The target, antibiotic biosynthesis monooxygenase from a Rhodospirillales bacterium: MAKFVVVVLFKAKPGHLEEIRSLMMANAEISVAEEENCYQFDVVRRQDDENAFIFYETYKDLASFEYHLTTDHSIAFNAKLKEMGDKTERIPMRCEMISG

The starting binder, a nanobody of 122 residues: EVQLQASGGGFVQPGGSLRLSCAASGATSGAVRMGWFRQAPGKEREFVSAISTTGDDTHYYADSVKGRFTISRDNSKNTVYLQMNSLRAEDTATYYCAWLFSLPGDEYELYWGQGTQVTVSS

Predicted starting complex, target first:
């Protein structure tokens, strides 16, 4: 069962979401489809800001999340974010599952 | 600053073997995973293999190299290795090592070394 959780607050500046949208969605979908130990990768959009998102990711353990960071789909997303610079903002939070 | 030095590439016939090395120097504290990637001409860089630097010996391989390549590490030398056996023409690429670091603020960063060329042809 999932024991390691990552929550990411992500925001694109107005007009810049389309530059990253496909990589953002591909990272989420491919992670669950291809990573044995990525159990959930939900991308939700804030109702009060169409350019603001929360990623809720669950993994077997920390090592599984660290592996995720070395996958081609994760690297593609993160490389695009680095290229975009201050057009996006990202705040990751590593969390422990304390319920269930 | 971390510096990554990949070496061990060369020319080899199909079916042959090569061993790549990636040595890290400088600030290596915070390294949590080491990996190998490759890029063939005209193609995107792709994942090859990764191994943890701490705790267990968890390791991963791309399907295309599983059973032929072996990743290993020597933490006393800050070095990761990729033993490549049964090489095929499709393995021809520039091979890059990368080290994943854990940073403050729940951040991570992937640092890349210079590539080493592997050419497999008869």
């Amino acid at each position: 069962m999932a024991k390691f959780v990552v929550v990411v607050l992500f925001k694109a500046k107005p007009g810049h979401l389309e530059e990253i949208r496909s990589l953002m969605m591909a990272n989420a979908e491919i992670s669950v489809a291809e990573e044995e130990n990525c159990y959930q990768f939900d991308v939700v959009r804030r109702q009060d800001d169409e350019n603001a998102f929360i990623f809720y990711e669950t993994y077997k353990d920390l090592a599984s999340f660290e592996y995720h960071l070395t996958t081609d789909h994760s690297i593609a997303f993160n490389a695009k974010l680095k290229e975009m610079g201050d057009k996006t903002e990202r705040i990751p939070m590593r969390c422990e599952m304390i319920s269930g | 600053e971390v510096q990554l030095q990949a070496s061990g590439g060369g020319f080899v016939q199909p079916g042959g073997s090569l061993r790549l090395s990636c040595a890290a120097s400088g600030a290596t504290s915070g390294a949590v995973r080491m990996g190998w990637f490759r890029q063939a001409p005209g193609k995107e860089r792709e994942f090859v293999s990764a191994i943890s630097t701490t705790g267990d010996d968890t390791h991963y391989y791309a399907d295309s190299v599983k059973g032929r390549f072996t990743i290993s590490r020597d933490n006393s030398k800050n070095t990761v290795y990729l033993q490549m056996n049964s090489l095929r023409a499709e393995d021809t690429a520039t091979y890059y090592c990368a080290w994943l670091f854990s940073l403050p603020g729940d951040e991570y960063e992937l640092y890349w070394g210079q590539g080493t060329q592997v050419t497999v042809s008869s």

The site had a helical part, running from the target's Leu62 to Ile75, and a strand part, comprising its Arg90, Pro92, Met93 and Arg94. The nanobody met the helical part with its CDR1 and CDR3 loops and its framework, while CDR3 also reached the strand. Residues are numbered sequentially along each chain, not by an antibody scheme. All structures and effects on binding here were computed, so they are presumably reasonable guesses, but none was measured.

The first variant changed the binder's Val32 to Asp. This CDR1 valine had packed against the target's Glu66. The substitution produced far weaker predicted binding than the starting design. No reliable binding arrangement emerged, plausibly because a negative charge had replaced a small nonpolar group beside an acidic residue.

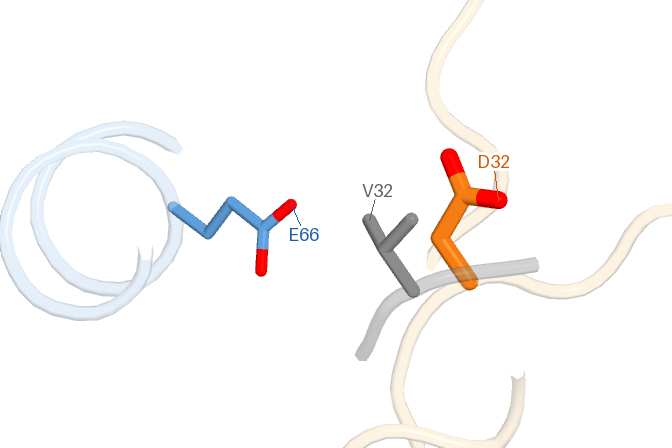
Val32 to Asp near the target's Glu66, with the old side chain gray, the new one orange and target residues blue. Throughout, dashed lines are the polar contacts of just the one model drawn; the description keeps to bonds found in a majority of the models.

Tyr108 to His altered a CDR3 residue that lay against the target's Phe65, Glu66, Leu69 and Arg94 and hydrogen-bonded to Glu66 and Arg94. With histidine, the complex was expected to form much less readily. The binder could not be placed with confidence. The smaller ring probably could not reproduce the way tyrosine bridged helix and strand.

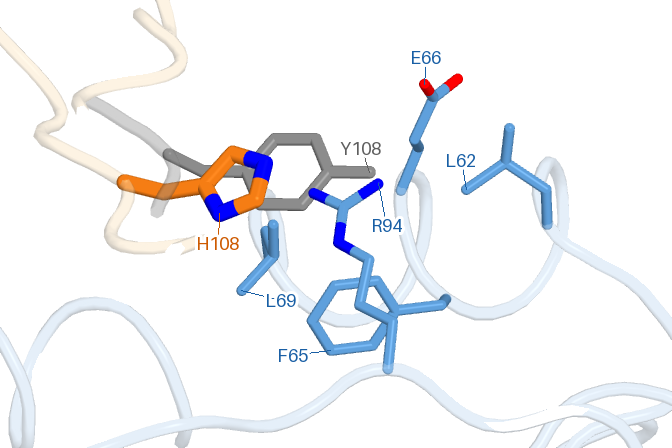
Tyr108 to His, with the target's Leu62, Phe65, Glu66, Leu69 and Arg94.

Asp106 to Arg reversed a charge in CDR3. The aspartate had rested on the target's Pro92, Met93 and Arg94, making a salt bridge with Arg94 and a hydrogen bond to its backbone. Versus the best design so far, still the starting one, this variant was predicted to bind far worse. Its position on the target was uncertain, and the likely cause was an attraction to Arg94 turned into a repulsion.

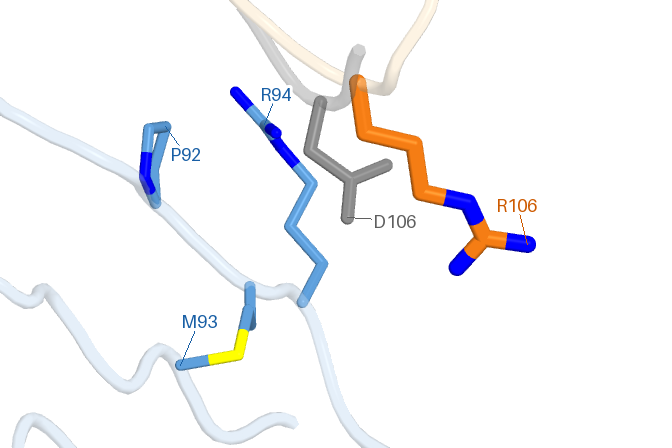
Asp106 to Arg, with the target's Pro92, Met93 and Arg94.

Gly30 to Asn added a side chain at a CDR1 position that had no consistent contact with the target. The result was tighter predicted binding, and Asn30 was carried forward. The asparagine made no lasting contact either, so the contacts did not explain the gain. Glycine is unusually flexible, and replacing it may have steadied the loop.

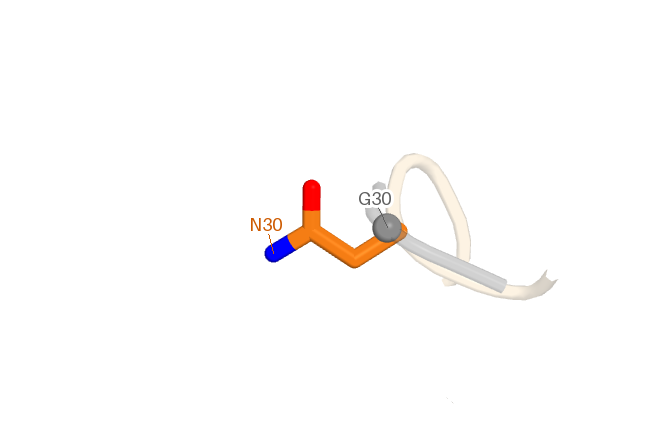
Gly30 to Asn, with no target residue close enough to be drawn.

Asp106 to Asn kept the shape of the binder residue that paired with the target's Arg94 and packed on Pro92, but removed its charge. The complex was expected to form far less readily. Asn106 still touched both residues and now hydrogen-bonded to the backbone of Pro92, but the salt bridge and the bond to the Arg94 backbone were gone. Together with the arginine variant, this suggested that the negative charge itself mattered.

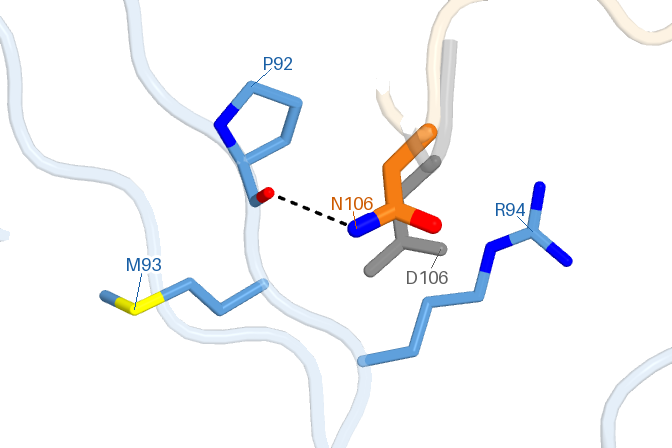
Asp106 to Asn, with the target's Pro92, Met93 and Arg94.

Arg33 to Ile replaced a CDR1 residue that hydrogen-bonded to the backbone of the target's Ala63 and lay along Glu66, Tyr67 and Thr70. Versus the best design so far, the variant was predicted to bind better, and Ile33 was kept alongside Asn30. Isoleucine lost the hydrogen bond but preserved the packing, and the binder's Thr54, in CDR2, gained a hydrogen bond to Glu66. Arginine's hydrocarbon stem may have been its useful part, which isoleucine could supply without the cost of burying a charge.

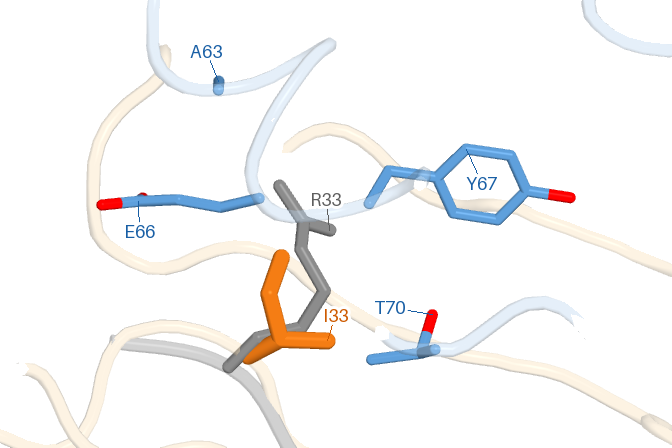
Arg33 to Ile, with the target's Ala63, Glu66, Tyr67 and Thr70.

Leu110 to Ala shortened a CDR3 side chain that sat against the target's Ile75. This produced much weaker predicted binding, with no dependable model of the complex. A methyl group probably could not reach far enough to cover the nonpolar Ile75.

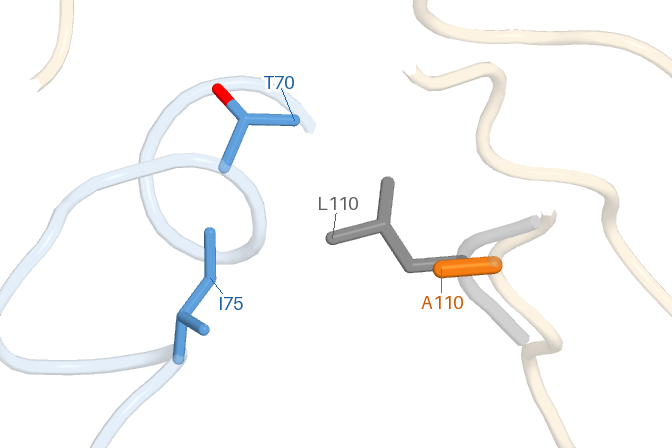
Leu110 to Ala, laid onto the earlier design's pose, with the target's Thr70 and Ile75.

Ile33 to Met revisited the binder position that packed on the target's Glu66, Tyr67 and Thr70. With methionine, the complex was expected to form more readily, and the variant with Asn30 and Met33 became the best design so far. The residues touched were the same, so any explanation was tentative. An unbranched, flexible side chain may have followed the helix surface more closely than isoleucine did.

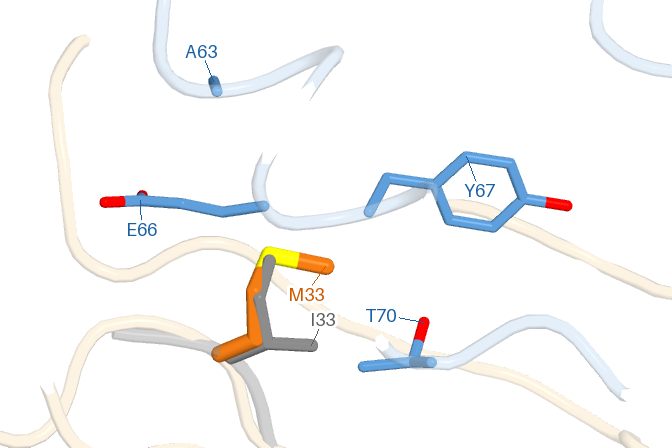
Ile33 to Met, with the target's Ala63, Glu66, Tyr67 and Thr70.

Val32 to Gln put a longer, neutral, polar side chain where the binder's valine touched the target's Glu66. Against the best design so far, it was predicted to bind far worse. Gln32 still packed on Glu66, but the binder's Leu100 lost a contact it had by then made with the target's Thr70. Charge repulsion could not explain this result, so the position seemed sensitive to shape or polarity as well.

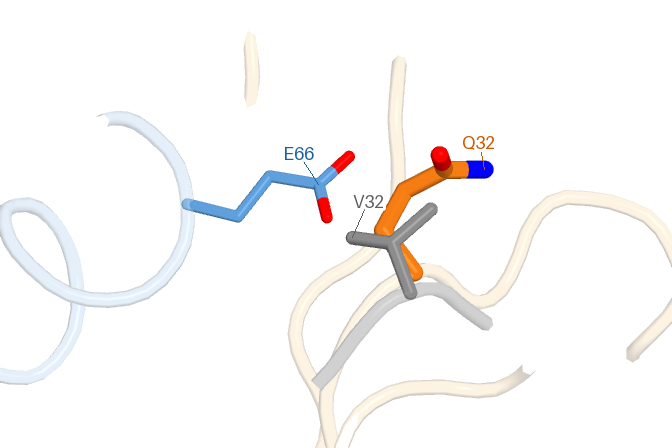
Val32 to Gln, with the target's Glu66.

Leu110 to Gly removed altogether the binder side chain that contacted the target's Ile75. Predicted binding was far weaker, and the binder found no well-defined position. As with alanine, the likely loss was hydrophobic cover for Ile75, and glycine may also have loosened CDR3.

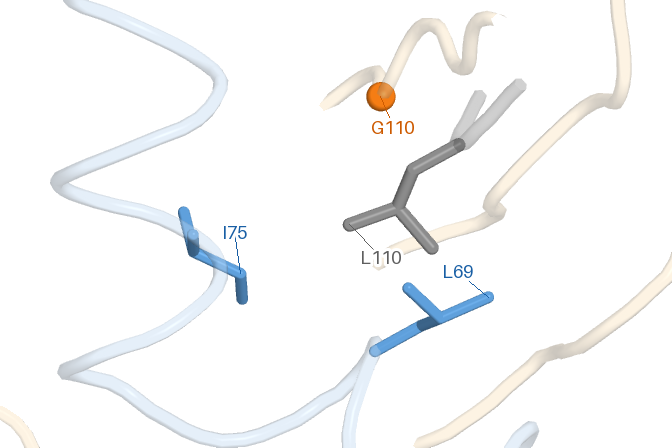
Leu110 to Gly, with the target's Leu69 and Ile75.

Met33 to Phe introduced an aromatic ring where the binder's methionine lay on the target's Glu66, Tyr67 and Thr70. The complex was expected to form much less readily. Phe33 touched the same residues, but the surrounding interface changed. The binder gained a salt bridge from Arg45 to the target's Asp72, a hydrogen bond from Ser52 to Glu66, and packing of Thr54 on Leu62. Its framework lost the packing of Phe37 on Ile75 and of Tyr60 on Tyr67, along with the backbone hydrogen bond between Phe47 and Asp72. The rigid ring apparently shifted the binder on the helix, and the new contacts did not make up for the old.

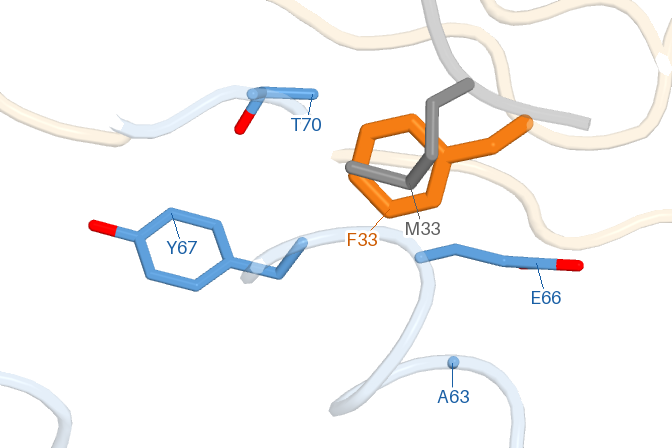
Met33 to Phe, with the target's Ala63, Glu66, Tyr67 and Thr70.

Val32 to Leu enlarged the binder residue next to the target's Glu66 while keeping it nonpolar. Versus the best design so far, it was predicted to bind far worse, and no convincing complex was obtained. Since acidic, neutral polar and larger nonpolar replacements had all fared badly, the position probably needed valine's compact shape, branched close to the backbone.

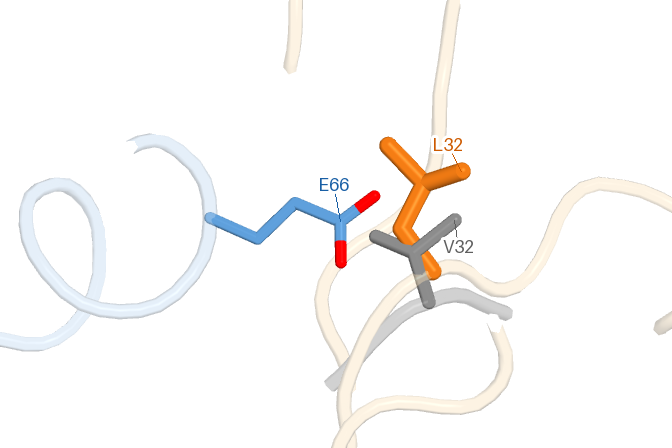
Val32 to Leu, with the target's Glu66.

Ser102 to Glu added a negative charge at a CDR3 position that only grazed the target's Arg94. What this produced was much weaker predicted binding. Glu102 formed a salt bridge with Arg94, but it also came close to the target's Glu66, and the binder's Asp106 lost its packing on Met93. Repulsion from Glu66 plausibly outweighed the new pairing. An added charge feels all its neighbors, so a salt bridge alone is no guarantee of improvement.

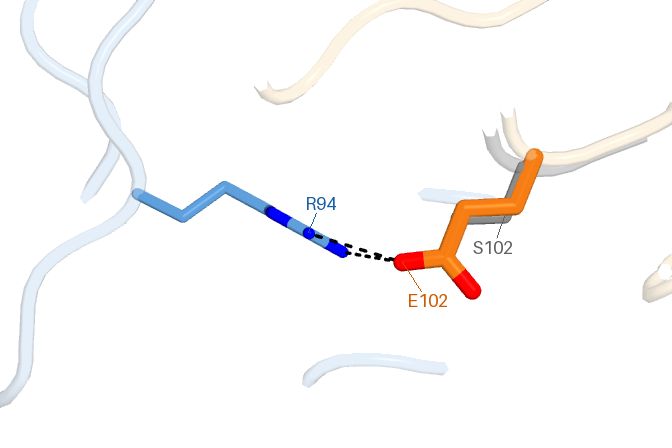
Ser102 to Glu, with the target's Arg94.

Tyr108 to Val exchanged the binder's ring, which touched the target's Phe65, Glu66, Leu69 and Arg94, for a short nonpolar group. The complex was expected to form far less readily, and its geometry was left unresolved. Valine presumably lacked the reach for that packing, and its side chain could make neither of tyrosine's hydrogen bonds.

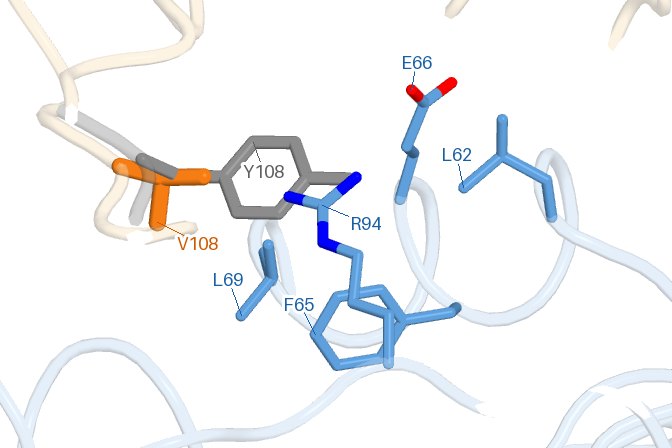
Tyr108 to Val, with the target's Leu62, Phe65, Glu66, Leu69 and Arg94.

Met33 to Asp placed a short acidic residue where the binder packed on the target's Glu66, Tyr67 and Thr70. Compared with the best design so far, it was predicted to bind far worse. No trustworthy arrangement was found. Aspartate likely gave up the nonpolar contact that isoleucine and methionine had offered, while bringing a like charge toward Glu66.

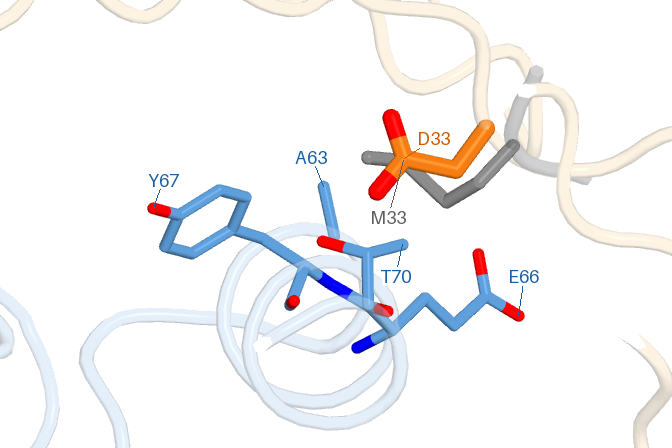
Met33 to Asp, with the target's Ala63, Glu66, Tyr67 and Thr70.

Leu100 to Asn changed a CDR3 residue seated against the target's Glu66, Leu69 and Thr70. It produced far weaker predicted binding, and the binder's placement became uncertain. Asparagine is near leucine in size, so the likely problem was a polar amide in a spot suited to hydrocarbon.

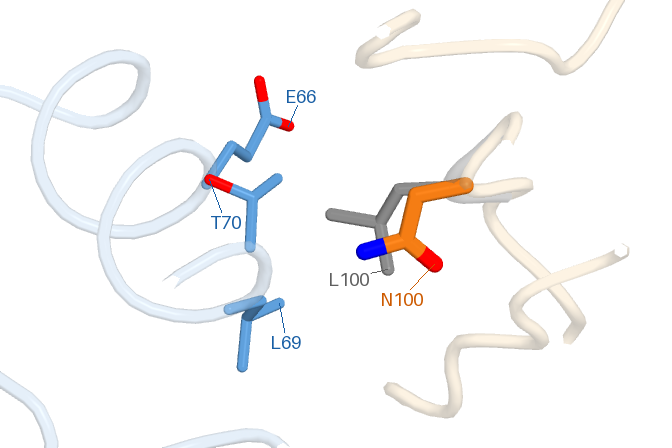
Leu100 to Asn, with the target's Glu66, Leu69 and Thr70.

Leu100 to Trp kept that binder position hydrophobic but greatly increased its bulk against the target's Glu66, Leu69 and Thr70. The complex was expected to form much less readily, and again none was modelled with confidence. The double ring was probably too large for the space leucine had filled.

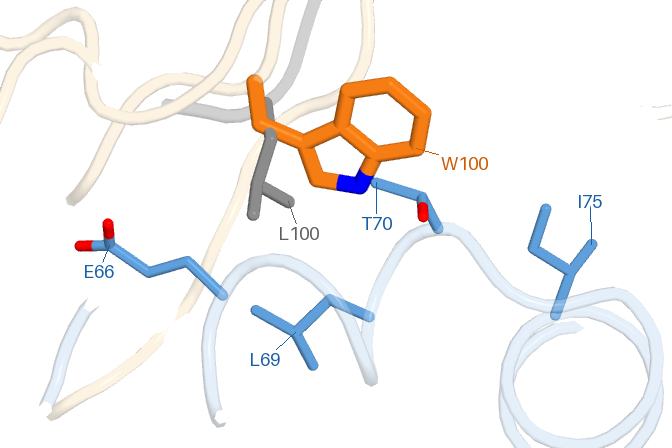
Leu100 to Trp, with the target's Glu66, Leu69, Thr70 and Ile75.

Tyr108 to Asn put a small amide in place of the binder's ring, which spanned the target's Phe65, Glu66, Leu69 and Arg94. Versus the best design so far, it was predicted to bind worse, though the drop was less severe than those seen with histidine and valine. Asn108 kept the packing on Leu69 and a hydrogen bond to Arg94, but lost contact with Phe65 and Glu66. The binder's Asp106 also lost its salt bridge with Arg94 and its packing on Met93. Tyrosine thus seemed to support its neighbor as well as making contacts of its own. Why asparagine cost less than histidine, which can also hydrogen-bond, was unclear.

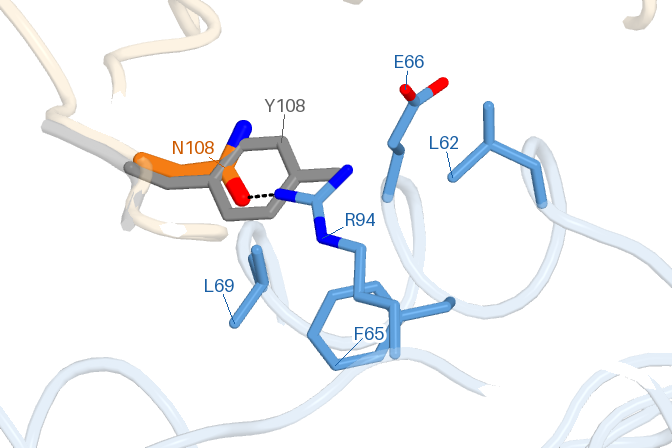
Tyr108 to Asn, with the target's Leu62, Phe65, Glu66, Leu69 and Arg94.

Leu100 to Lys introduced a positive charge where the binder's leucine touched the target's Glu66, Leu69 and Thr70. The outcome was far weaker predicted binding, without a credible bound structure. Any attraction to Glu66 was apparently too small to pay for burying a charge near Leu69. With the asparagine and tryptophan variants, this pointed to a need for a medium-sized nonpolar side chain.

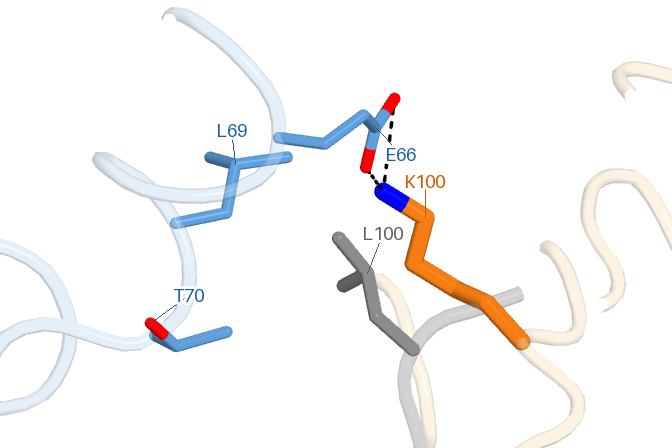
Leu100 to Lys, with the target's Glu66, Leu69 and Thr70.

The best design overall carried Gly30 to Asn and Arg33 to Met, the latter reached by way of isoleucine. It was predicted to bind far better than the starting nanobody, and its interface was modelled with confidence.

Its sequence was: EVQLQASGGGFVQPGGSLRLSCAASGATSNAVMMGWFRQAPGKEREFVSAISTTGDDTHYYADSVKGRFTISRDNSKNTVYLQMNSLRAEDTATYYCAWLFSLPGDEYELYWGQGTQVTVSS

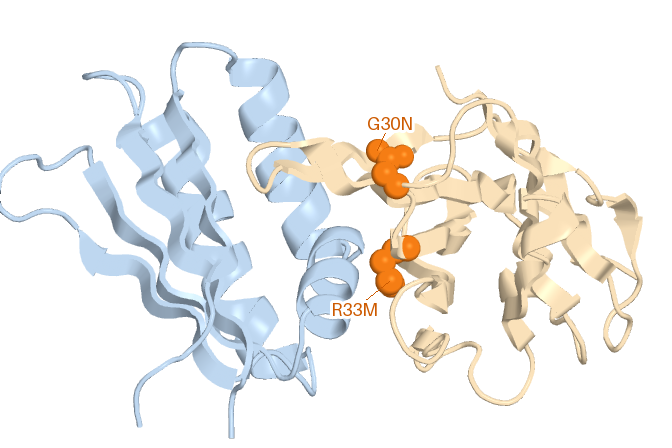
The whole final complex, with the target pale blue, the binder pale orange and the side chains that differ from the start as orange spheres.

Against the helical part of this target, the predictions favor nonpolar side chains of closely matched size: the binder's compact Val32 at Glu66, flexible Met33 along Glu66, Tyr67 and Thr70, Leu100 at Glu66, Leu69 and Thr70, and Leu110 on Ile75. Toward the strand they favor a negative charge at binder position 106 to pair with the target's Arg94, and tyrosine at 108 to link Arg94 with Phe65, Glu66 and Leu69. They also prefer asparagine to glycine at binder position 30, away from the contact surface. The binder's Phe37, Phe47, Thr54, Tyr60 and Trp112 on the helical part, and its Glu107 paired with the target's Arg90, completed the modelled interface but were never varied.

The predictions argue against acidic residues near the target's Glu66, at binder positions 32, 33 or 102, and against neutralizing or reversing the charge at 106. They also disfavor longer side chains at 32, bulky rings at 33 or 100, polar or charged groups at 100, and smaller residues at 108 or 110.